The starting design was a helical minibinder of 75 residues, lying with its second and third helices against a NIN-like protein from Artemisia annua. Every structure and outcome described here was computed rather than measured, so real binding may differ.

Target sequence: MQAKIENIMNHFVFEGIPASLQYWKNTSVGYYEWSLSVAGQPSISYNDNEGLKLYRKTCLSYGEVRNGDVLPDGQPDCFAGLAAETRVKHERTNSDPTQFLGQLVVPVFRYQGGQKVLDGVIELVTFYPKRSYASEFNQIKGLLQAENLHS

Starting design: GVSVEELEEVIRESPRLGPKVILFLMYMSEVQKDIERARGTDPEAYAIYVEFYEKGLEELEAYLEEYRREKRRRR

The two are predicted to dock like this:
Amino acid sequence: MQAKIENIMNHFVFEGIPASLQYWKNTSVGYYEWSLSVAGQPSISYNDNEGLKLYRKTCLSYGEVRNGDVLPDGQPDCFAGLAAETRVKHERTNSDPTQFLGQLVVPVFRYQGGQKVLDGVIELVTFYPKRSYASEFNQIKGLLQAENLHS
Amino acid sequence: GVSVEELEEVIRESPRLGPKVILFLMYMSEVQKDIERARGTDPEAYAIYVEFYEKGLEELEAYLEEYRREKRRRR
């Protein structure tokens, strides 16, 4: 699984603004439960900068994020959790002090015993918000499909 | 405007707002680097980055106004 995610990240084509991809691995076994962590998971950056580095460091500092967890004030929430909770992709431009960040979160599914299982969430973070992440989402869907994964 | 002295005061005196201001100033610094990289080489990118910088200054002013309200409430 980690090798598949690494391959997806290595084939993803970044557009010319600073951006990064990271993977939130789900360690929960329940359909309605999720527990996400970026620790030990693949990550790649394009034109990395201190803002993207800080975001990654903050995500690492959370350890595992479970449904219902309350994160510290003054720090980013875990937007990947929304993709895990709803089992569909989401995108947003942040309206808080980090409003220069845009985010796309894409749930990743695999089939196990005929059941659709949430493996994790791919998160794209762009240093400058975009009006749409449709192109990026379509690219990620195609790369997932090539690895026999689904979103 | 936005004064350096007041920004330093917010960072020092407001546990809630100080970290937000620090993060925002770091973001503005990264935008400045992008402006300088695009200057003279990519006029369209340059204009976009300058626009984000100007919007960033407006947001920073909003944090200062929030701090002034917070400070008044402590009385």

The site was mostly loops, bordered by a helix. From binder helix 2, M26 rested on the target's helical E50, G51 and L54, Y27 reached G51, F100, L101 and F127, and E30 lay against N49, E50 and F127. Binder V31, D34, Y49 and F52 gathered around target Y128, while binder L23, F24 and Y63 leaned on the target loop carrying P97 and T98.

The first round tried Y27S, which was classed as reducing predicted affinity. The tyrosine had packed against target G51, F100, L101 and F127, and with serine the binder could not be placed reliably. A small polar side chain presumably left that hydrophobic patch unfilled. The starting design remained the baseline, the best design so far.

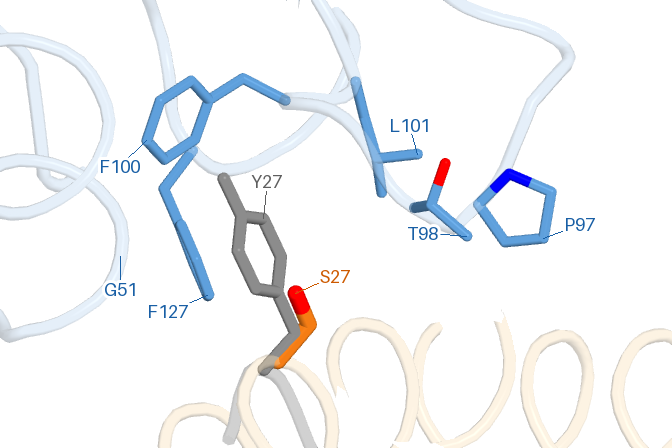
Y27S near target G51, F100, L101 and F127, with the old side chain gray, the new one orange and target residues blue. The close-ups each come from a single predicted structure, whose polar contacts are dashed; the discussion ignores those that don't recur across predictions.

If I had to sum up the prediction for F24L with A62R in a word, it would be better. Binder F24 had touched target P97, whereas leucine met F100. Position 62, on helix 3, made no lasting contact as alanine or arginine. The leucine's new packing was a plausible reason, though neither substitution was tested alone. Both entered the baseline.

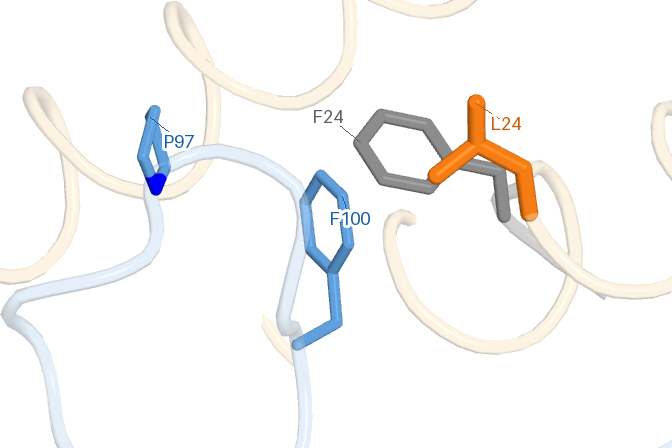
F24L beside target P97 and F100.

The combination of G1M, K20R and E30G was likely a large setback, and it gave no dependable pose. Binder G1 had made no steady contact, but K20 had formed a salt bridge with target D73, and E30 had packed against N49, E50 and F127. Glycine removes the side chain and tends to loosen a helix, so E30G was my main suspect.

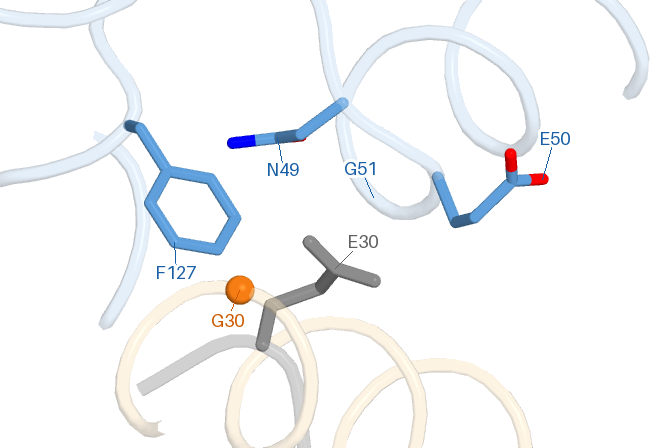
E30G with target N49, E50, G51 and F127.

When the binder took on K20R alone, its engagement with the target was predicted to be preserved. Arginine, also positively charged, kept the salt bridge to target D73 and the packing on G74, and binder L23 picked up target P76. The baseline stayed as it was, and K20R now looked an unlikely cause of the previous loss.

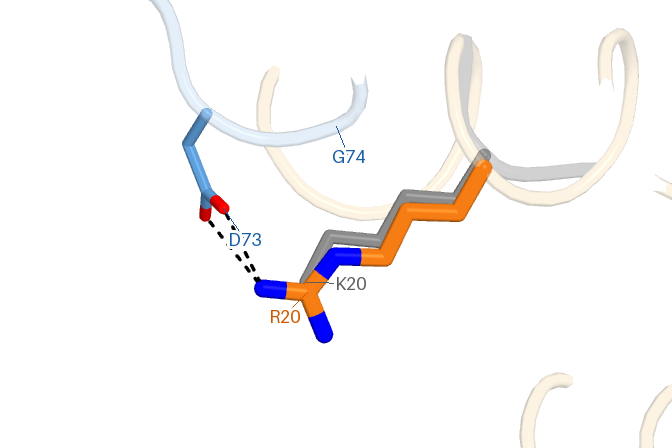
K20R next to target D73 and G74.

In the variant carrying E30Y and K55S, modelled recognition of the target was far poorer than in the baseline, and no clear placement emerged. Binder K55 had only grazed target F100, whereas E30 had been well seated. A bulky ring may have fitted badly between target N49, E50 and F127, although K55S could have contributed.

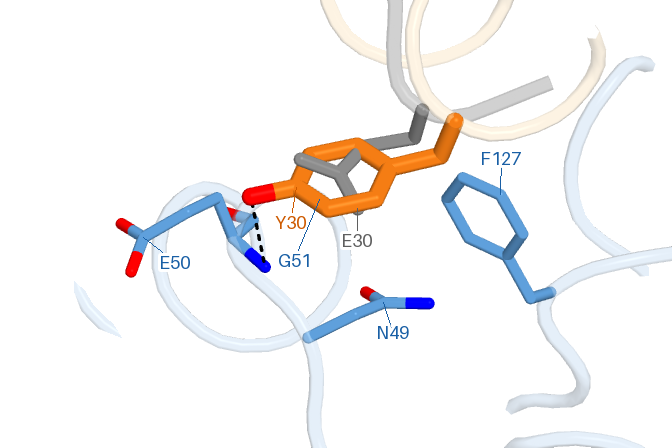
E30Y alongside target N49, E50 and F127.

For E30R with K55Q, the computed binding call was greatly weakened relative to the baseline, again without a trustworthy pose. Arginine reversed the charge and lengthened the side chain that had lain against target N49, E50 and F127, while glutamine removed the charge near F100. This suggested a preference for glutamate at binder position 30, with the caveat that each replacement had come with other substitutions.

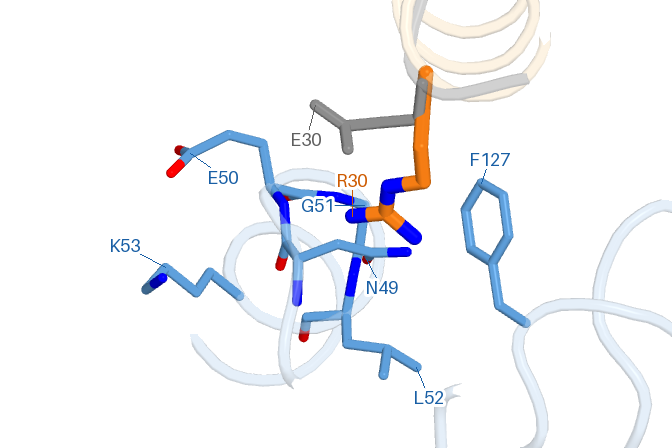
E30R, with the variant laid onto the earlier design's pose, near target N49, E50, K53 and F127.

The next round combined K20Y, Y27W and E59F, and was classed as enhancing predicted affinity. Position 20 traded its salt bridge with target D73 for packing on P76 and a hydrogen bond to the D77 backbone. Binder W27 left target G51 and L101 to lie against F100, F127 and Y128, and hydrogen-bonded to the F127 backbone, as an indole NH can. Binder F59 covered target P97 through F100, where glutamate had reached only F100.

The pose shifted too, bringing binder L23 onto target L54, Y55 and F100. Broader hydrophobic burial probably lay behind the gain, but no single substitution could claim it. All three were carried forward.

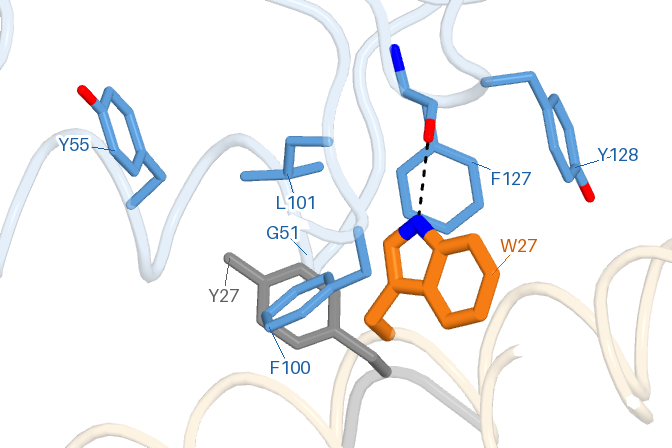
Y27W among target G51, Y55, F100, L101, F127 and Y128.

In a word, the prediction for Y20F was neutral. Without the hydroxyl, the hydrogen bond to the target's D77 backbone disappeared, yet the ring packed along Q75, P76 and D77. I took this to mean that the ring mattered more than the bond. The baseline kept tyrosine.

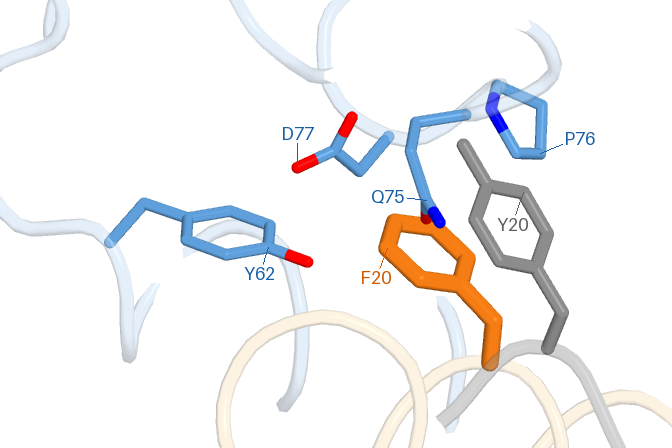
Y20F beside target Y62, Q75, P76 and D77.

F59I was likely an improvement. Isoleucine let go of target P97 while holding T98, Q99 and F100. Binder K55 now packed on P97 and hydrogen-bonded to the backbone of target D96, and binder W27 gained a hydrogen bond to the backbone of target F100. The smaller, branched side chain may have let its neighbours settle closer to this loop. I59 joined the baseline.

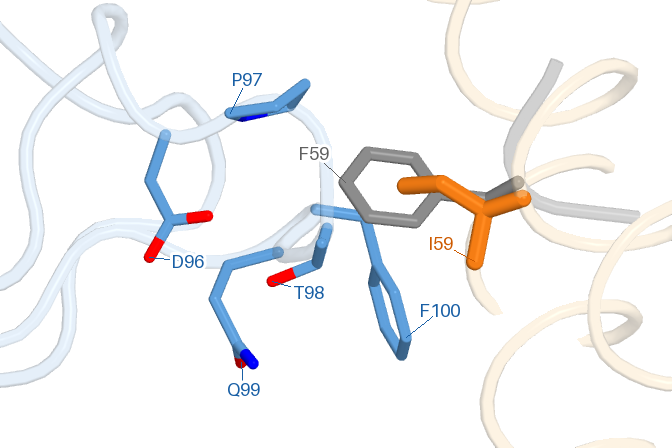
F59I against the target loop from D96 to F100.

With L23F, V31I and I59M together, the binder's engagement was expected to be severely impaired. F23 added target P76 and L101 to the leucine's partners, I31 stayed on F127 and Y128, and M59 retained only T98. Elsewhere, binder Y20 and W27 lost their hydrogen bonds to the backbones of target D77 and F100, respectively. The larger ring may have wedged the surfaces apart, or methionine may have held the loop poorly, and this round could not distinguish the two.

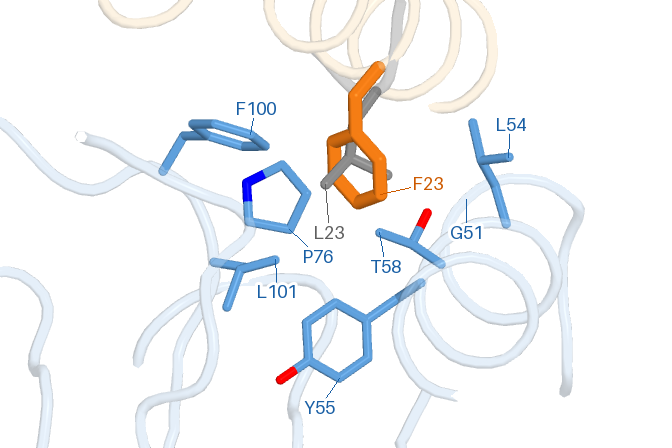
L23F among target L54, Y55, P76, F100 and L101.

In the D34F variant, predicted recognition fell far below that of the baseline. Aspartate had hydrogen-bonded to target Y128, and with phenylalanine no convincing complex was found. The large, rigid ring could not make that bond and may also have crowded the tyrosine.

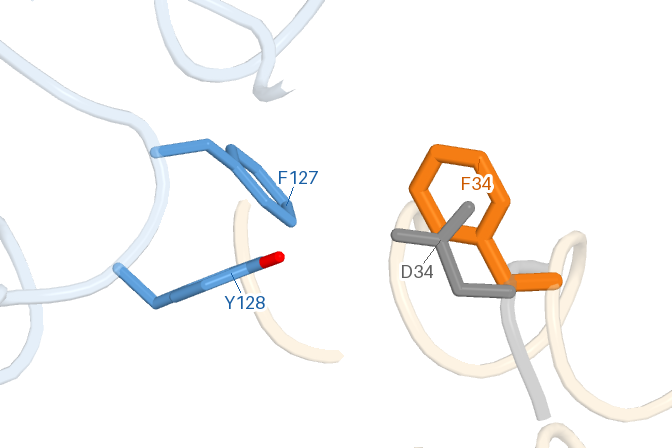
D34F next to target F127 and Y128.

For Y49I, the call was much weaker predicted binding than in the baseline. The binder's tyrosine had packed against target Y128, which isoleucine scarcely reached. A short, branched side chain apparently could not stand in for the length and flat face of a ring.

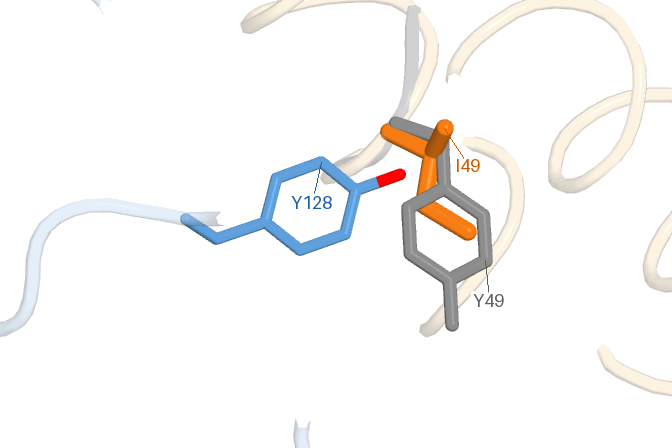
Y49I beside target Y128.

The L24M and D34M double mutant was classed as sharply reducing predicted affinity, and its placement was uncertain. Binder L24 had rested on target F100, and D34 had hydrogen-bonded to Y128. Long, flexible methionines may have fitted either spot badly, but there were no reliable new contacts to say which.

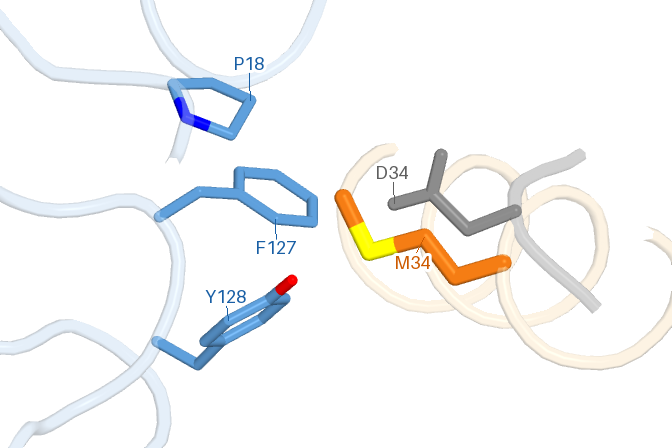
D34M with target P18, F127 and Y128.

My short verdict on the prediction for R16L, Y20I and F52L was far worse. Position 16 moved from target D73 to P72, with a backbone hydrogen bond to Q75. Binder I20 abandoned target Q75, P76 and D77 for F100, and L52 kept Y128 but lost P129. Binder P15 and P19 also came away from target D73 and G74. Removing aromatic rings at both ends of the interface probably hurt, though the blame could not be divided.

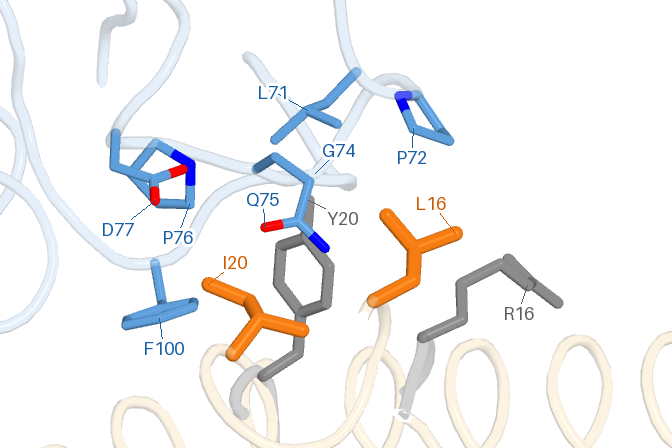
Y20I and R16L near target P72, G74, Q75, P76, D77 and F100.

W27Y with E30G was likely a major setback. Tyrosine kept target F100, L101 and F127, including the hydrogen bond to the F100 backbone, but lost Y128 and the bond to the F127 backbone. Glycine gave up target N49 and E50 and merely brushed F127 and Y128. Both substitutions thinned the packing around F127, which plausibly explained the loss.

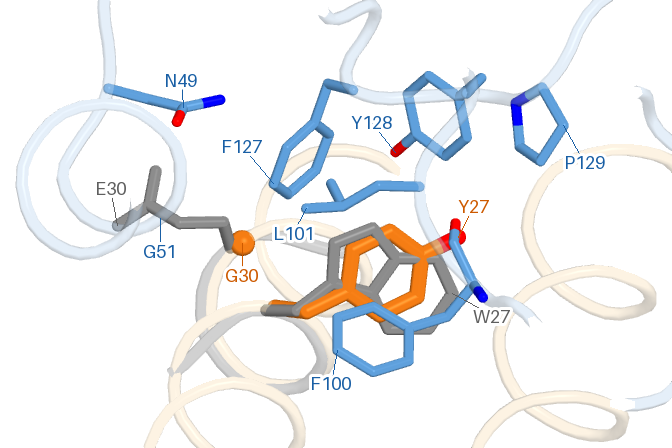
W27Y and E30G with target N49, F100, L101, F127 and Y128.

When the binder took on D34I and Y49F, its engagement was expected to hold about level. Isoleucine replaced the hydrogen bond to target Y128 with packing, and phenylalanine kept a ring against that same residue. Farther off, binder Y20 gained target T58 and Y62 and binder I22 met L54, while the binder's P15 and P19 released D73 and G74. In this pairing, the aspartate's bond and the tyrosine's hydroxyl seemed dispensable, so the earlier losses involving position 34 may have reflected shape more than polarity. Neither substitution was retained.

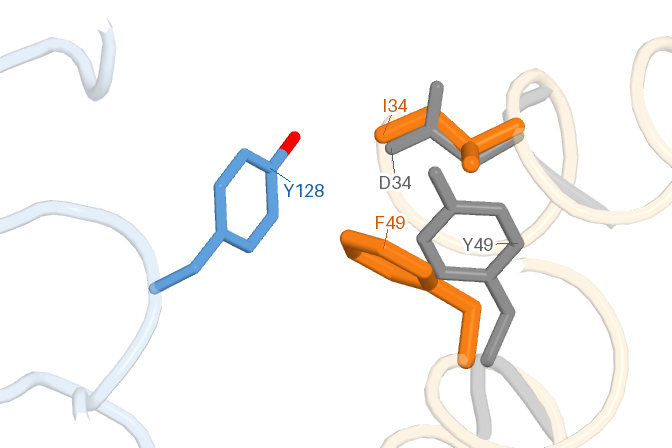
D34I and Y49F around target Y128, with the old binder laid onto the new pose.

In the M26F variant, modelled recognition was about equal to that of the baseline. Methionine had touched target E50 and L54, whereas the ring lay on N49, E50, G51 and F127. The pose shifted, with the same gains at binder Y20 and I22 and losses at P15 and P19 as in the previous round. These changes seemed to cancel, and methionine stayed.

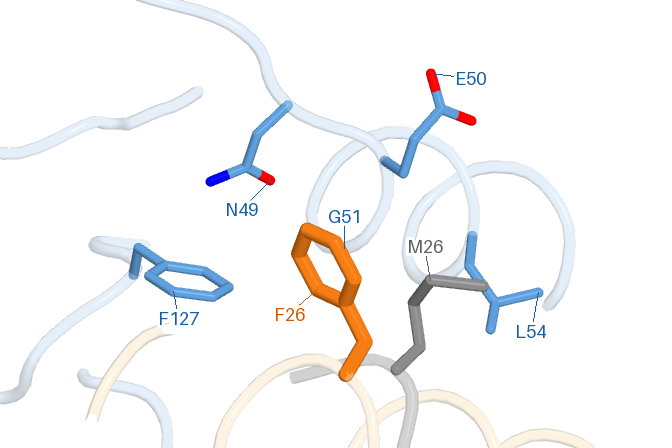
M26F among target N49, E50, G51, L54 and F127.

The best design overall was therefore the one from the F59I round. It differed from the start by K20Y, F24L, Y27W, E59I and A62R, and it ranked far better, with a confidently predicted interface. In that complex binder R62, initially without a steady partner, packed on target P97 and hydrogen-bonded to its backbone.

Final design: GVSVEELEEVIRESPRLGPYVILLLMWMSEVQKDIERARGTDPEAYAIYVEFYEKGLEILERYLEEYRREKRRRR

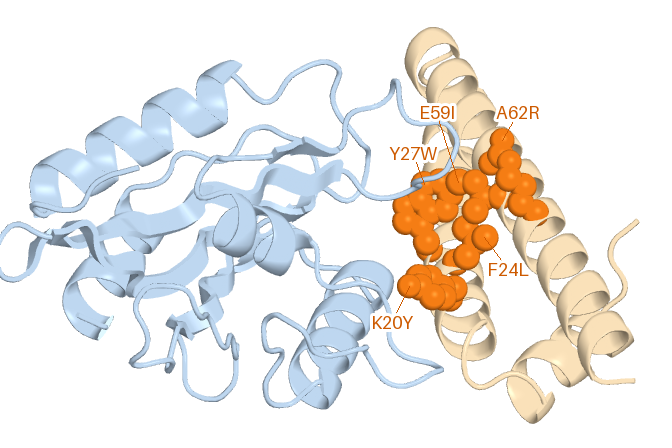
The whole final complex, with the target pale blue, the binder pale orange and the side chains that differ from the start as orange spheres.

Taken together, the predictions favored a binder that covered target F100, F127 and Y128 with hydrophobic side chains while hydrogen-bonding to exposed loop backbone. At the centre, that meant tryptophan at binder position 27, supported by leucines at 23 and 24, with isoleucine preferred over phenylalanine at 59. At the edges, the better designs had aromatic rings at 20, against target P76, and at 49 and 52, against target Y128. They also kept glutamate at 30. Position 26 accepted methionine or phenylalanine, and 34 accepted aspartate or, alongside F49, isoleucine.

The clearest things to avoid were serine at 27, phenylalanine at 34 and isoleucine at 49. On the less direct evidence of combined substitutions, the predictions also disfavored replacing E30, enlarging L23, putting methionine at 24, 34 or 59, and swapping the rings at 20 and 52 for aliphatic side chains.